A minibinder against shikimate kinase

The starting design is a 63-residue minibinder with three helices and an extended N-terminal segment. It sits against the C-terminal region of its target, a shikimate kinase from the Terrabacteria group. All structures and binding effects described here come from computation, and none is an experimental finding.

Target sequence: MRSALAAGNHIMLPEIRSDRRPNLVLIGFMGTGKSTIGRLCARRLDMEFRDSDALIEQRTNLSIPQIFAEKGEPWFRRIERIIIEELASHQGLVIATGGGVPLDPTNVERLRASGLLVLLRAQPDVILERVGPVHKRPLLAQGTDPKERIRTLLAEREAAYRKAAHCVVDTSHCSPEESAEKVVLLYKVTQGG

Starting design: RKVIELSDKQFELLIEFFDNYGASRSDFKEFLKEYAKTNPSFSEQDAEEAFEVFDDLKDIFGS

Predicted complex (target, then binder):
């Protein structure tokens, strides 16, 4: 549906405000707090929040594990790219991205053109504690040592994450509220004050 | 590509700065000078590093 088009021709809808601020994009491995911290950032900044994995599930009517099992990872990455392109075409969003998003240079280019990329990091043992049931995480469901699997995946992804990001925030020893305050501060500095 | 990572102290300084000053480079430089006068363990090198991080943040979008 084209909700904005019909409302007064070229006049912004009363319930939709033009938000010309750059996007705030959280990238990083699963379990670093992207969605929780992203919601807190959106609240503090009075910006709309979007989660790319949630949108993928909404659009496909399948859970992420079901998509991997039934469609495979290449299919998931194609849908993910479409969702990222759509999100990056907007302004004034706080976007939590799936952990594989920054591995695709096209996703990175689009997101960086749209706003500030902040990498959320955490130590592997902290990630393991935060992700909960590893059987619900297709990339962690292999083998019998989820902590070592996390360490391996992080090592494989580190270069791509750092290449994508403008800034890094370590969340290992911060509450979600403290992490969000740091992310919001970084965002505000880039906005000129 | 440069990735910017702040220390805990640098975050504390920026929080205090935003609460009490405007956001300009010159204002932050003056804030750091005043902070160093009242905090003997905070060296000139600490101030220079904090300013460089702030400057890098301001430059992300080509200001």
């Amino acid at each position: 549906m084209r909700s904005a088009l019909a409302a007064g021709n070229h006049i912004m809808l009363p319930e939709i405000r033009s938000d010309r601020r750059p996007n705030l994009v959280l990238i990083g491995f699963m379990g670093t707090g992207k969605s929780t911290i992203g919601r807190l950032c959106a609240r503090r900044l009075d910006m709309e929040f979007r989660d790319s994995d949630a949108l993928i599930e909404q659009r496909t009517n399948l859970s992420i594990p079901q998509i991997f099992a039934e469609k495979g990872e290449p299919w998931f990455r194609r849908i993910e790219r479409i969702i990222i392109e759509e999100l990056a075409s907007h302004q004034g969003l706080v976007i939590a991205t799936g952990g594989g998003v920054p591995l695709d240079p096209t996703n990175v280019e689009r997101l960086r053109a749209s706003g500030l990329l902040v990498l959320l990091r955490a130590q592997p043992d902290v990630i393991l504690e935060r992700v909960g049931p590893v059987h619900k995480r297709p990339l962690l469901a292999q083998g019998t040592d989820p902590k070592e699997r996390i360490r391996t995946l992080l090592a494989e992804r580190e270069a791509a994450y750092r290449k994508a990001a403008h800034c890094v925030v370590d969340t290992s020893h911060c509450s979600p509220e403290e992490s969000a305050e740091k992310v919001v501060l970084l965002y505000k500095v880039t906005q000129g004050g | 590509r440069k990735v910017i990572e702040l220390s805990d102290k640098q975050f504390e300084l920026l929080i205090e700065f935003f609460d009490n000053y405007g956001a300009s480079r010159s204002d932050f430089k003056e804030f750091l000078k005043e902070y160093a006068k009242t905090n003997p363990s905070f060296s000139e090198q600490d101030a220079e590093e904090a300013f460089e991080v702030f400057d890098d943040l301001k430059d992300i979008f080509g200001s």

In the N-terminal segment, binder Ile4 forms backbone hydrogen bonds with target His166 and Val168, while Val3 rests against the same stretch and Glu5 makes a salt bridge with target Arg121. The first helix lays Phe11, Leu14 and Phe18 along a target helix bearing Leu185, Leu186 and Val189, and its Asp8 pairs with target Lys182. From the third helix, Phe54 and Leu57 also meet Val189. Just beyond, binder Phe61 lies against target Gly115, Leu116 and Thr190.

Each candidate is made from the best design so far, called the template, and is compared with it. Changes always refer to binder residues.

The first candidate carries L14F and is expected to be a stronger binder than the starting design. Leu14, in the first helix, touches only target Leu185, whereas phenylalanine reaches Val189 as well. The larger ring probably covers more of the nonpolar face of the target helix. This candidate becomes the template.

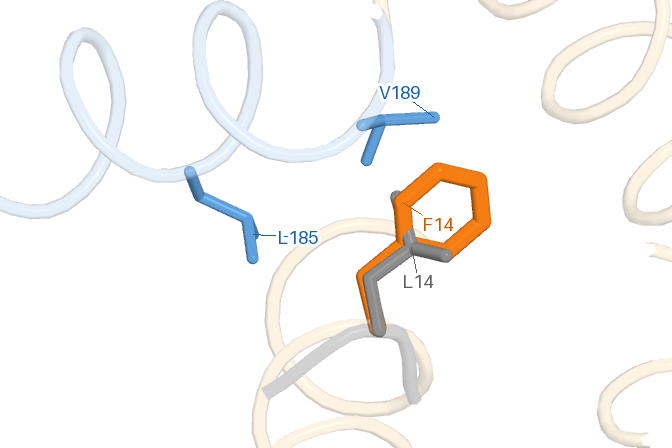
L14F beside target Leu185 and Val189, with the old side chain in gray, the new one in orange and target residues in blue. These views use one predicted model apiece and draw its polar contacts as dashes; the text follows the consensus of the predictions, so the two can differ.

Combining I4N with F11E gives a far lower predicted affinity, and the template is kept. In the template, Ile4 is paired with the target backbone and Phe11 lies against target Lys182, Leu185 and Leu186. The candidate cannot be placed reliably on the target, so its contacts are unknown. A charge among the leucines would plausibly be costly, and asparagine is less suited than isoleucine to an extended backbone, but the two effects cannot be separated.

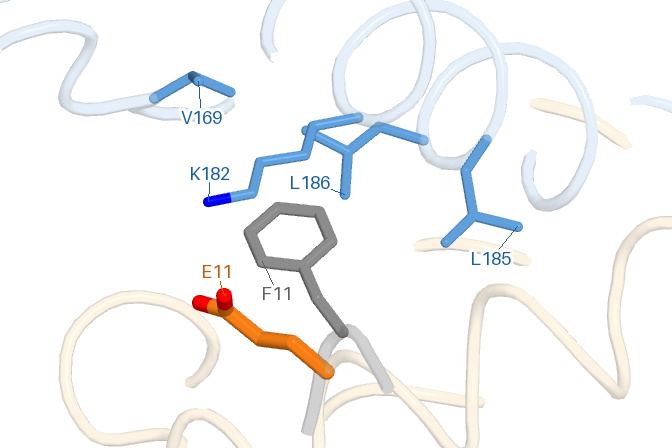
F11E laid onto the earlier design's pose, with target Val169, Lys182, Leu185 and Leu186.

F61W leaves predicted affinity about the same. Tryptophan keeps the contacts of Phe61 with target Pro22, Gly115, Leu116 and Thr190 and adds a hydrogen bond to the Thr190 backbone, while binder Ile60 shifts from Leu116 to Thr190. The site appears to accept either aromatic ring, with no net benefit from the added bond. Phe61 stays.

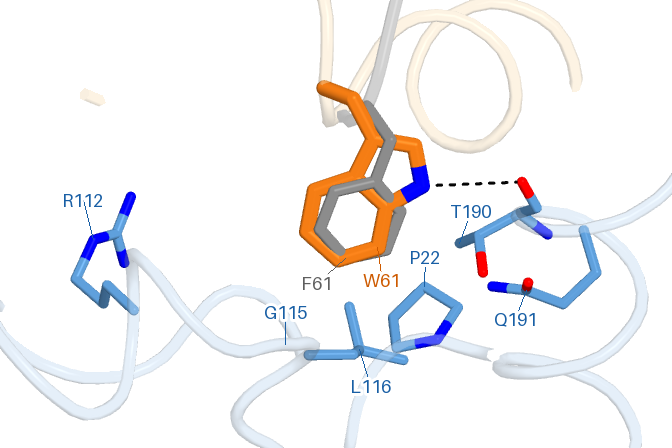
F61W among target Pro22, Gly115, Leu116, Thr190 and Gln191.

With E5F, the candidate comes out behind in the prediction and is set aside. Glu5 forms a salt bridge with target Arg121 and rests on Val168, but phenylalanine cannot pair with the arginine and only grazes the valine. Elsewhere, binder Phe14 and Phe54 lose touch with target Val189, and binder Asp19 comes near the similarly charged target Glu181. The loss may therefore reflect both the missing charge pair and a shift in how the binder sits.

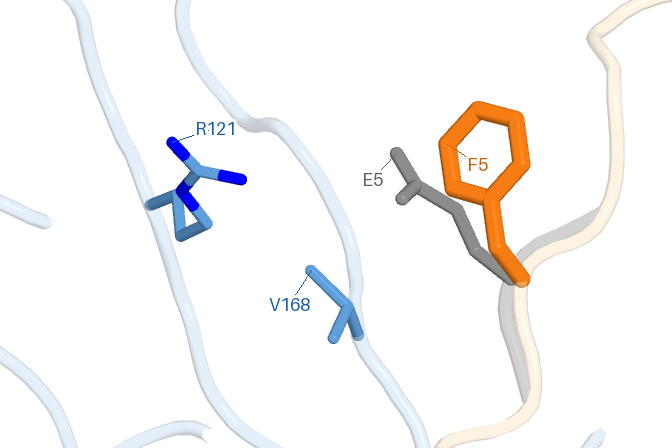
E5F with target Arg121 and Val168.

Together, F11Y and A23S are expected to enhance affinity. Tyr11 keeps the contacts of phenylalanine with target Lys182, Leu185 and Leu186. Ala23, in the loop after the first helix, has no consistent partner in the template, whereas serine meets target Gly193 and hydrogen bonds to its backbone. Binder Arg1 also gains a hydrogen bond to the backbone of target Lys163. These polar contacts may secure the edges of the interface, although neither change can be credited alone. Both are carried into the new template.

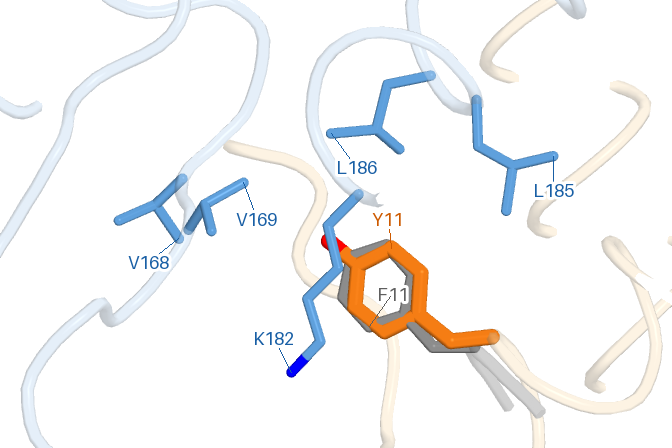
F11Y with target Val168, Val169, Lys182, Leu185 and Leu186.

R25Y is expected to reduce affinity and is not adopted. Neither arginine nor tyrosine at this position in the second helix makes lasting contact with the target. Binder Lys58 loses a hydrogen bond to the backbone of target Val189, which hints at an indirect effect, but the local contacts do not explain the result.

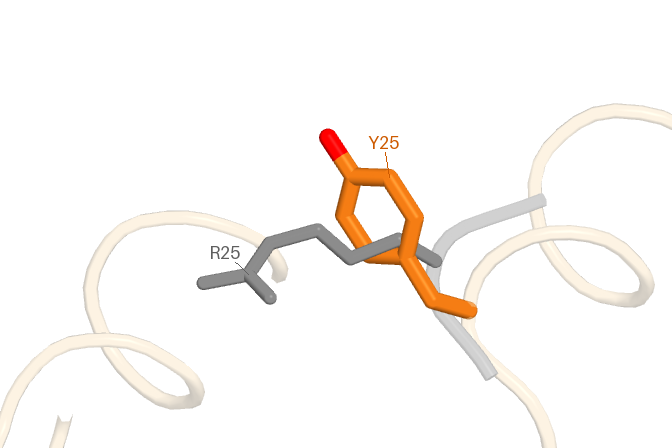
R25Y, with no target residue near enough to be drawn.

The candidate bearing I4V and A50V is expected to be a weaker binder, so the template stands. Valine retains the backbone hydrogen bonds of Ile4 with target His166 and Val168, and position 50, in the third helix, stays off the interface. However, binder Val3 loses target Arg162 and binder Tyr11 loses target Leu186. Either change could alter the binder's internal packing enough to loosen these contacts.

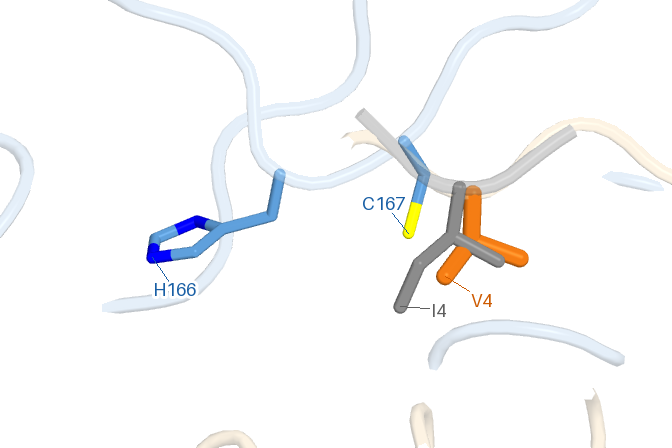
I4V beside target His166 and Cys167.

S24I with F61N falls far behind in the prediction and is discarded. Ser24 only brushes target Gly193, and isoleucine finds no regular partner. The contacts differ much more at position 61, where asparagine gives up the ring's hold on target Pro22, Gly115 and Leu116 and makes only glancing contact with Thr190 and Gln191. Since phenylalanine and tryptophan both serve here, lost nonpolar bulk is the likelier cause, though S24I may contribute.

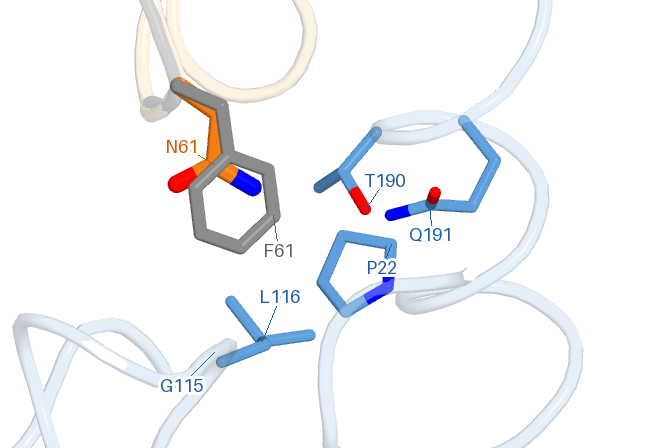
F61N with target Pro22, Gly115, Leu116, Thr190 and Gln191.

When I4V is paired with I15A, predicted affinity is lower, and neither change is kept. The backbone bonds from position 4 to the target again survive. In the first helix, Ile15 is at the fringe of target Leu185, and alanine settles against that residue while binder Tyr11 loses it. Both weaker candidates containing Val4 cast suspicion on the shorter side chain, but each has a second change.

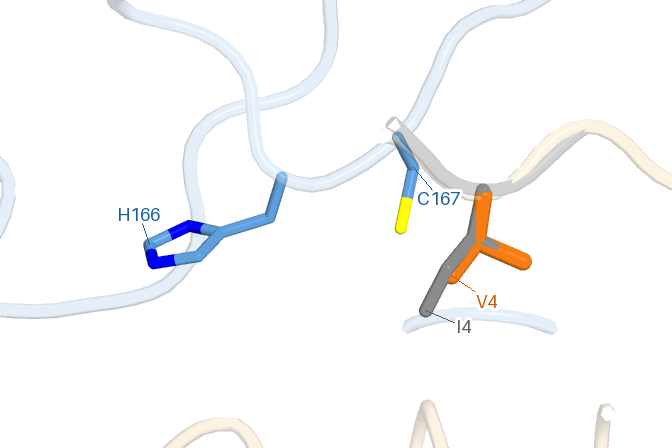
I4V with target His166 and Cys167.

F18Y makes no appreciable difference to predicted affinity. Tyrosine lies against target Leu185 and Val189 just as phenylalanine does. The ring appears to supply what matters and the hydroxyl adds no new interaction with the target, so the template keeps Phe18.

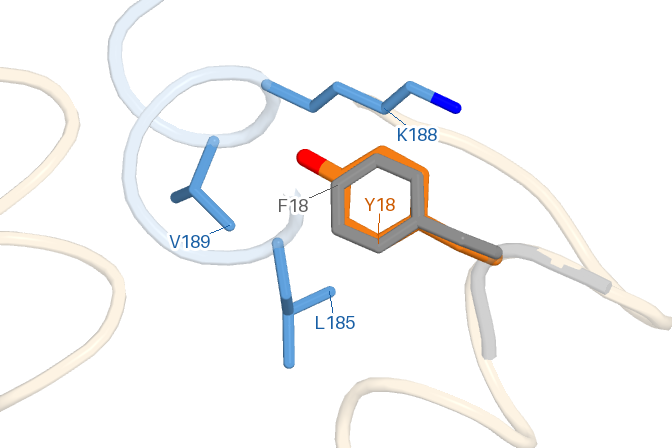
F18Y beside target Leu185, Lys188 and Val189.

A candidate with Y21M and S63Q comes out level with the template in the prediction and does not replace it. Position 21, at the end of the first helix, engages the target with neither side chain. At the binder's C-terminus, glutamine skims target Thr190, Gly192 and Gly193, where serine has no stable contact, and binder Phe18 picks up target Lys188. Such peripheral contacts seem to be worth little.

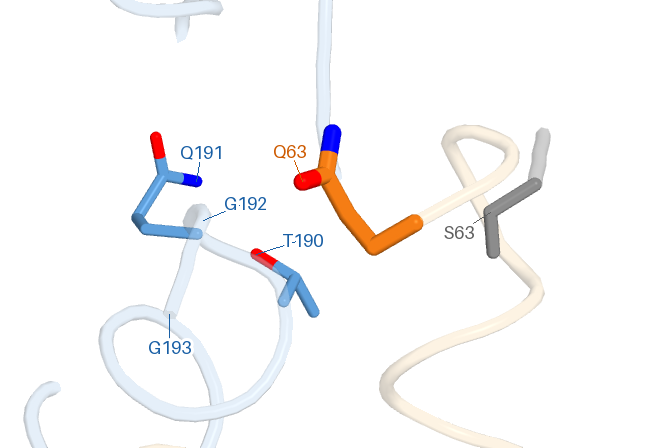
S63Q, with the old binder laid onto the new pose, near target Thr190, Gln191, Gly192 and Gly193.

For S43T, predicted affinity is essentially unchanged. This loop position is away from the target with either residue, and exchanging one small hydroxyl-bearing side chain for another presumably disturbs little. Ser43 is retained.

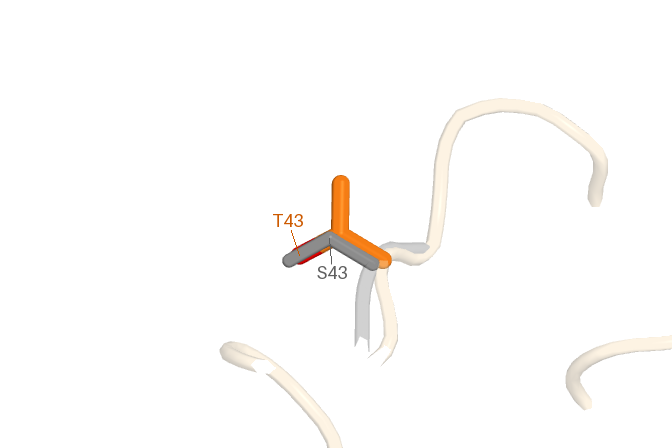
S43T, which has no target residue close enough to show.

I15A on its own is expected to bind about as well as the template, which remains in place. As before, alanine makes fuller contact with target Leu185 than isoleucine does, while binder Tyr11 loses that contact. Because this exchange is neutral in isolation, the earlier decline with I4V and I15A points to I4V, alone or through the combination. The side chain at position 4 may thus matter even when its backbone bonds are intact.

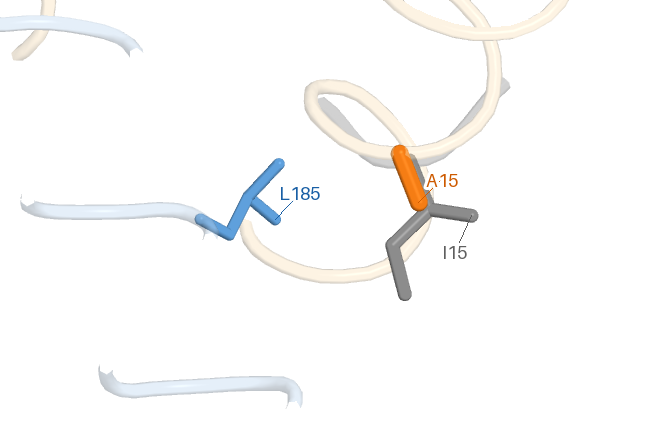
I15A next to target Leu185.

I4Y and L57F together are expected to reduce affinity sharply, and both are dropped. Tyr4 preserves the backbone pairing. In the third helix, Phe57 keeps the contacts of leucine with target Leu186 and Val189 and adds Cys167 and Thr190, and binder Ile15 draws closer to target Leu185. Yet binder Val3 loses target Val168, binder Ile60 loses target Leu116, and binder Glu5 approaches another acid, target Asp170. The two bulkier residues may push their neighbors out of position, with the share of each unresolved.

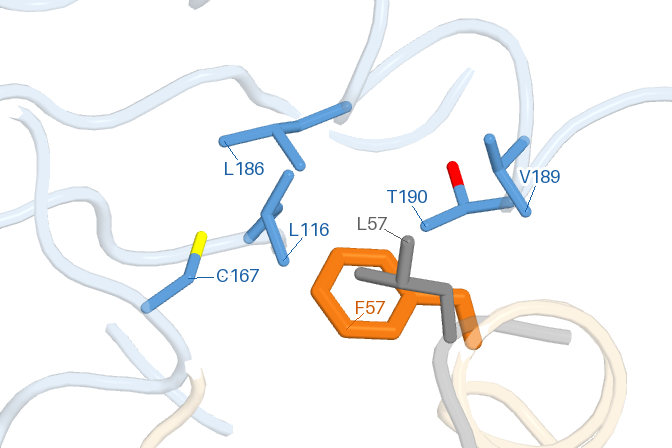
L57F among target Leu116, Cys167, Leu186, Val189 and Thr190.

The combination of Y11D and F14R is expected to be a much weaker binder and is not carried forward. In the template, these two rings between them cover target Lys182, Leu185, Leu186 and Val189. No dependable binding arrangement emerges for the candidate. As in the candidate containing F11E, charge has replaced aromatic surface facing a largely nonpolar patch, where shedding water from a charged group is probably too costly.

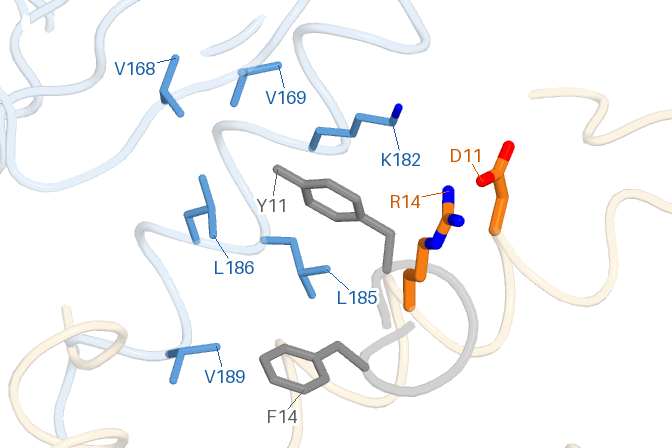
Y11D and F14R laid onto the earlier design's pose, with target Lys182, Leu185, Leu186 and Val189.

Predicted affinity is far lower with V3H and L6W, leaving the template as it is. Val3 ordinarily sits against target Arg162, Cys167 and Val168, and Leu6 against target Leu186. The candidate's position on the target is too uncertain for its contacts to be read. One or both rings may be too large for the space beside the paired backbones, and histidine is also more polar than valine.

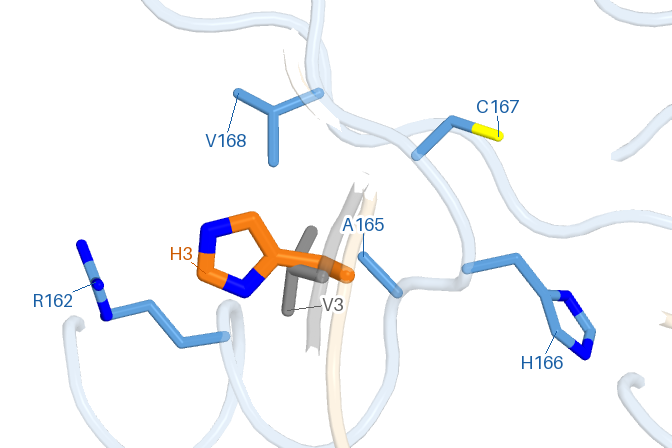
V3H with target Arg162, Ala165, His166, Cys167 and Val168.

V3I neither raises nor lowers predicted affinity appreciably. Isoleucine keeps the contacts of valine with target Arg162, Cys167 and Val168 and extends to Ala165. There seems to be room for a slightly longer branched side chain but no reward for it, and Val3 stays.

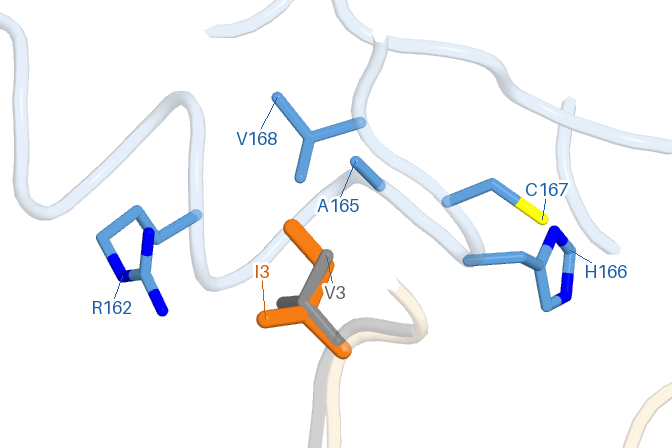
V3I beside target Arg162, Ala165, His166, Cys167 and Val168.

F18Y combined with D27G is on a par with the template in the prediction and is not taken up. Tyr18 keeps target Leu185 and Val189 and here also reaches Lys188. Position 27, in the second helix, does not engage the target before or after. Since F18Y alone is neutral, D27G appears to be tolerated too.

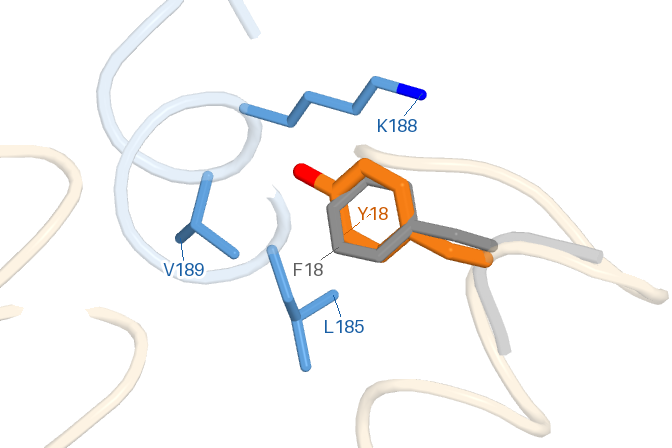
F18Y with target Leu185, Lys188 and Val189.

The best design overall is the template carrying L14F, F11Y and A23S. It comes out far ahead of the starting design in the prediction, and its interface is modelled with confidence.

Final design: RKVIELSDKQYELFIEFFDNYGSSRSDFKEFLKEYAKTNPSFSEQDAEEAFEVFDDLKDIFGS

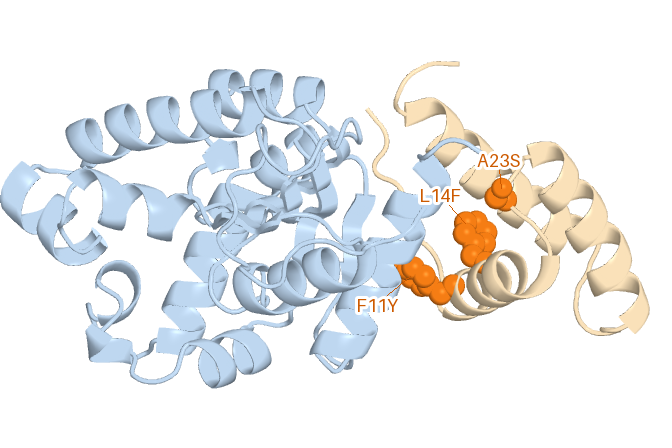
The final complex, with the target in pale blue, the binder in pale orange and the side chains that differ from the start as orange spheres.

The predictions favor a binder that covers target Leu185, Leu186 and Val189 with nonpolar side chains. Aromatic rings at binder positions 11, 14 and 18 suit this surface, supported by Leu6, Phe54 and Leu57, and the step from leucine to phenylalanine at 14 is the one gain traced to a single change. The neighboring patch around target Pro22, Gly115, Leu116 and Thr190 favors a large ring at position 61, either phenylalanine or tryptophan. Along target His166 to Val168, the preferred arrangement is backbone pairing through Ile4, with valine or isoleucine at position 3.

Polar groups are favored at the rim, where binder Asp8 pairs with target Lys182, and Arg1, Ser23 and Lys58 hydrogen bond to the target backbone. Glutamate is preferred to phenylalanine at position 5, although its salt bridge with target Arg121 is not evident in the final model. The predictions argue against charges at positions 11 and 14, a small polar residue at 61, and shortening position 4 or crowding positions 3, 4, 6 and 57, with the caution that these lessons come from paired changes. Extra contacts at the periphery bring little by themselves, and the nonpolar center and backbone pairing are the features to preserve.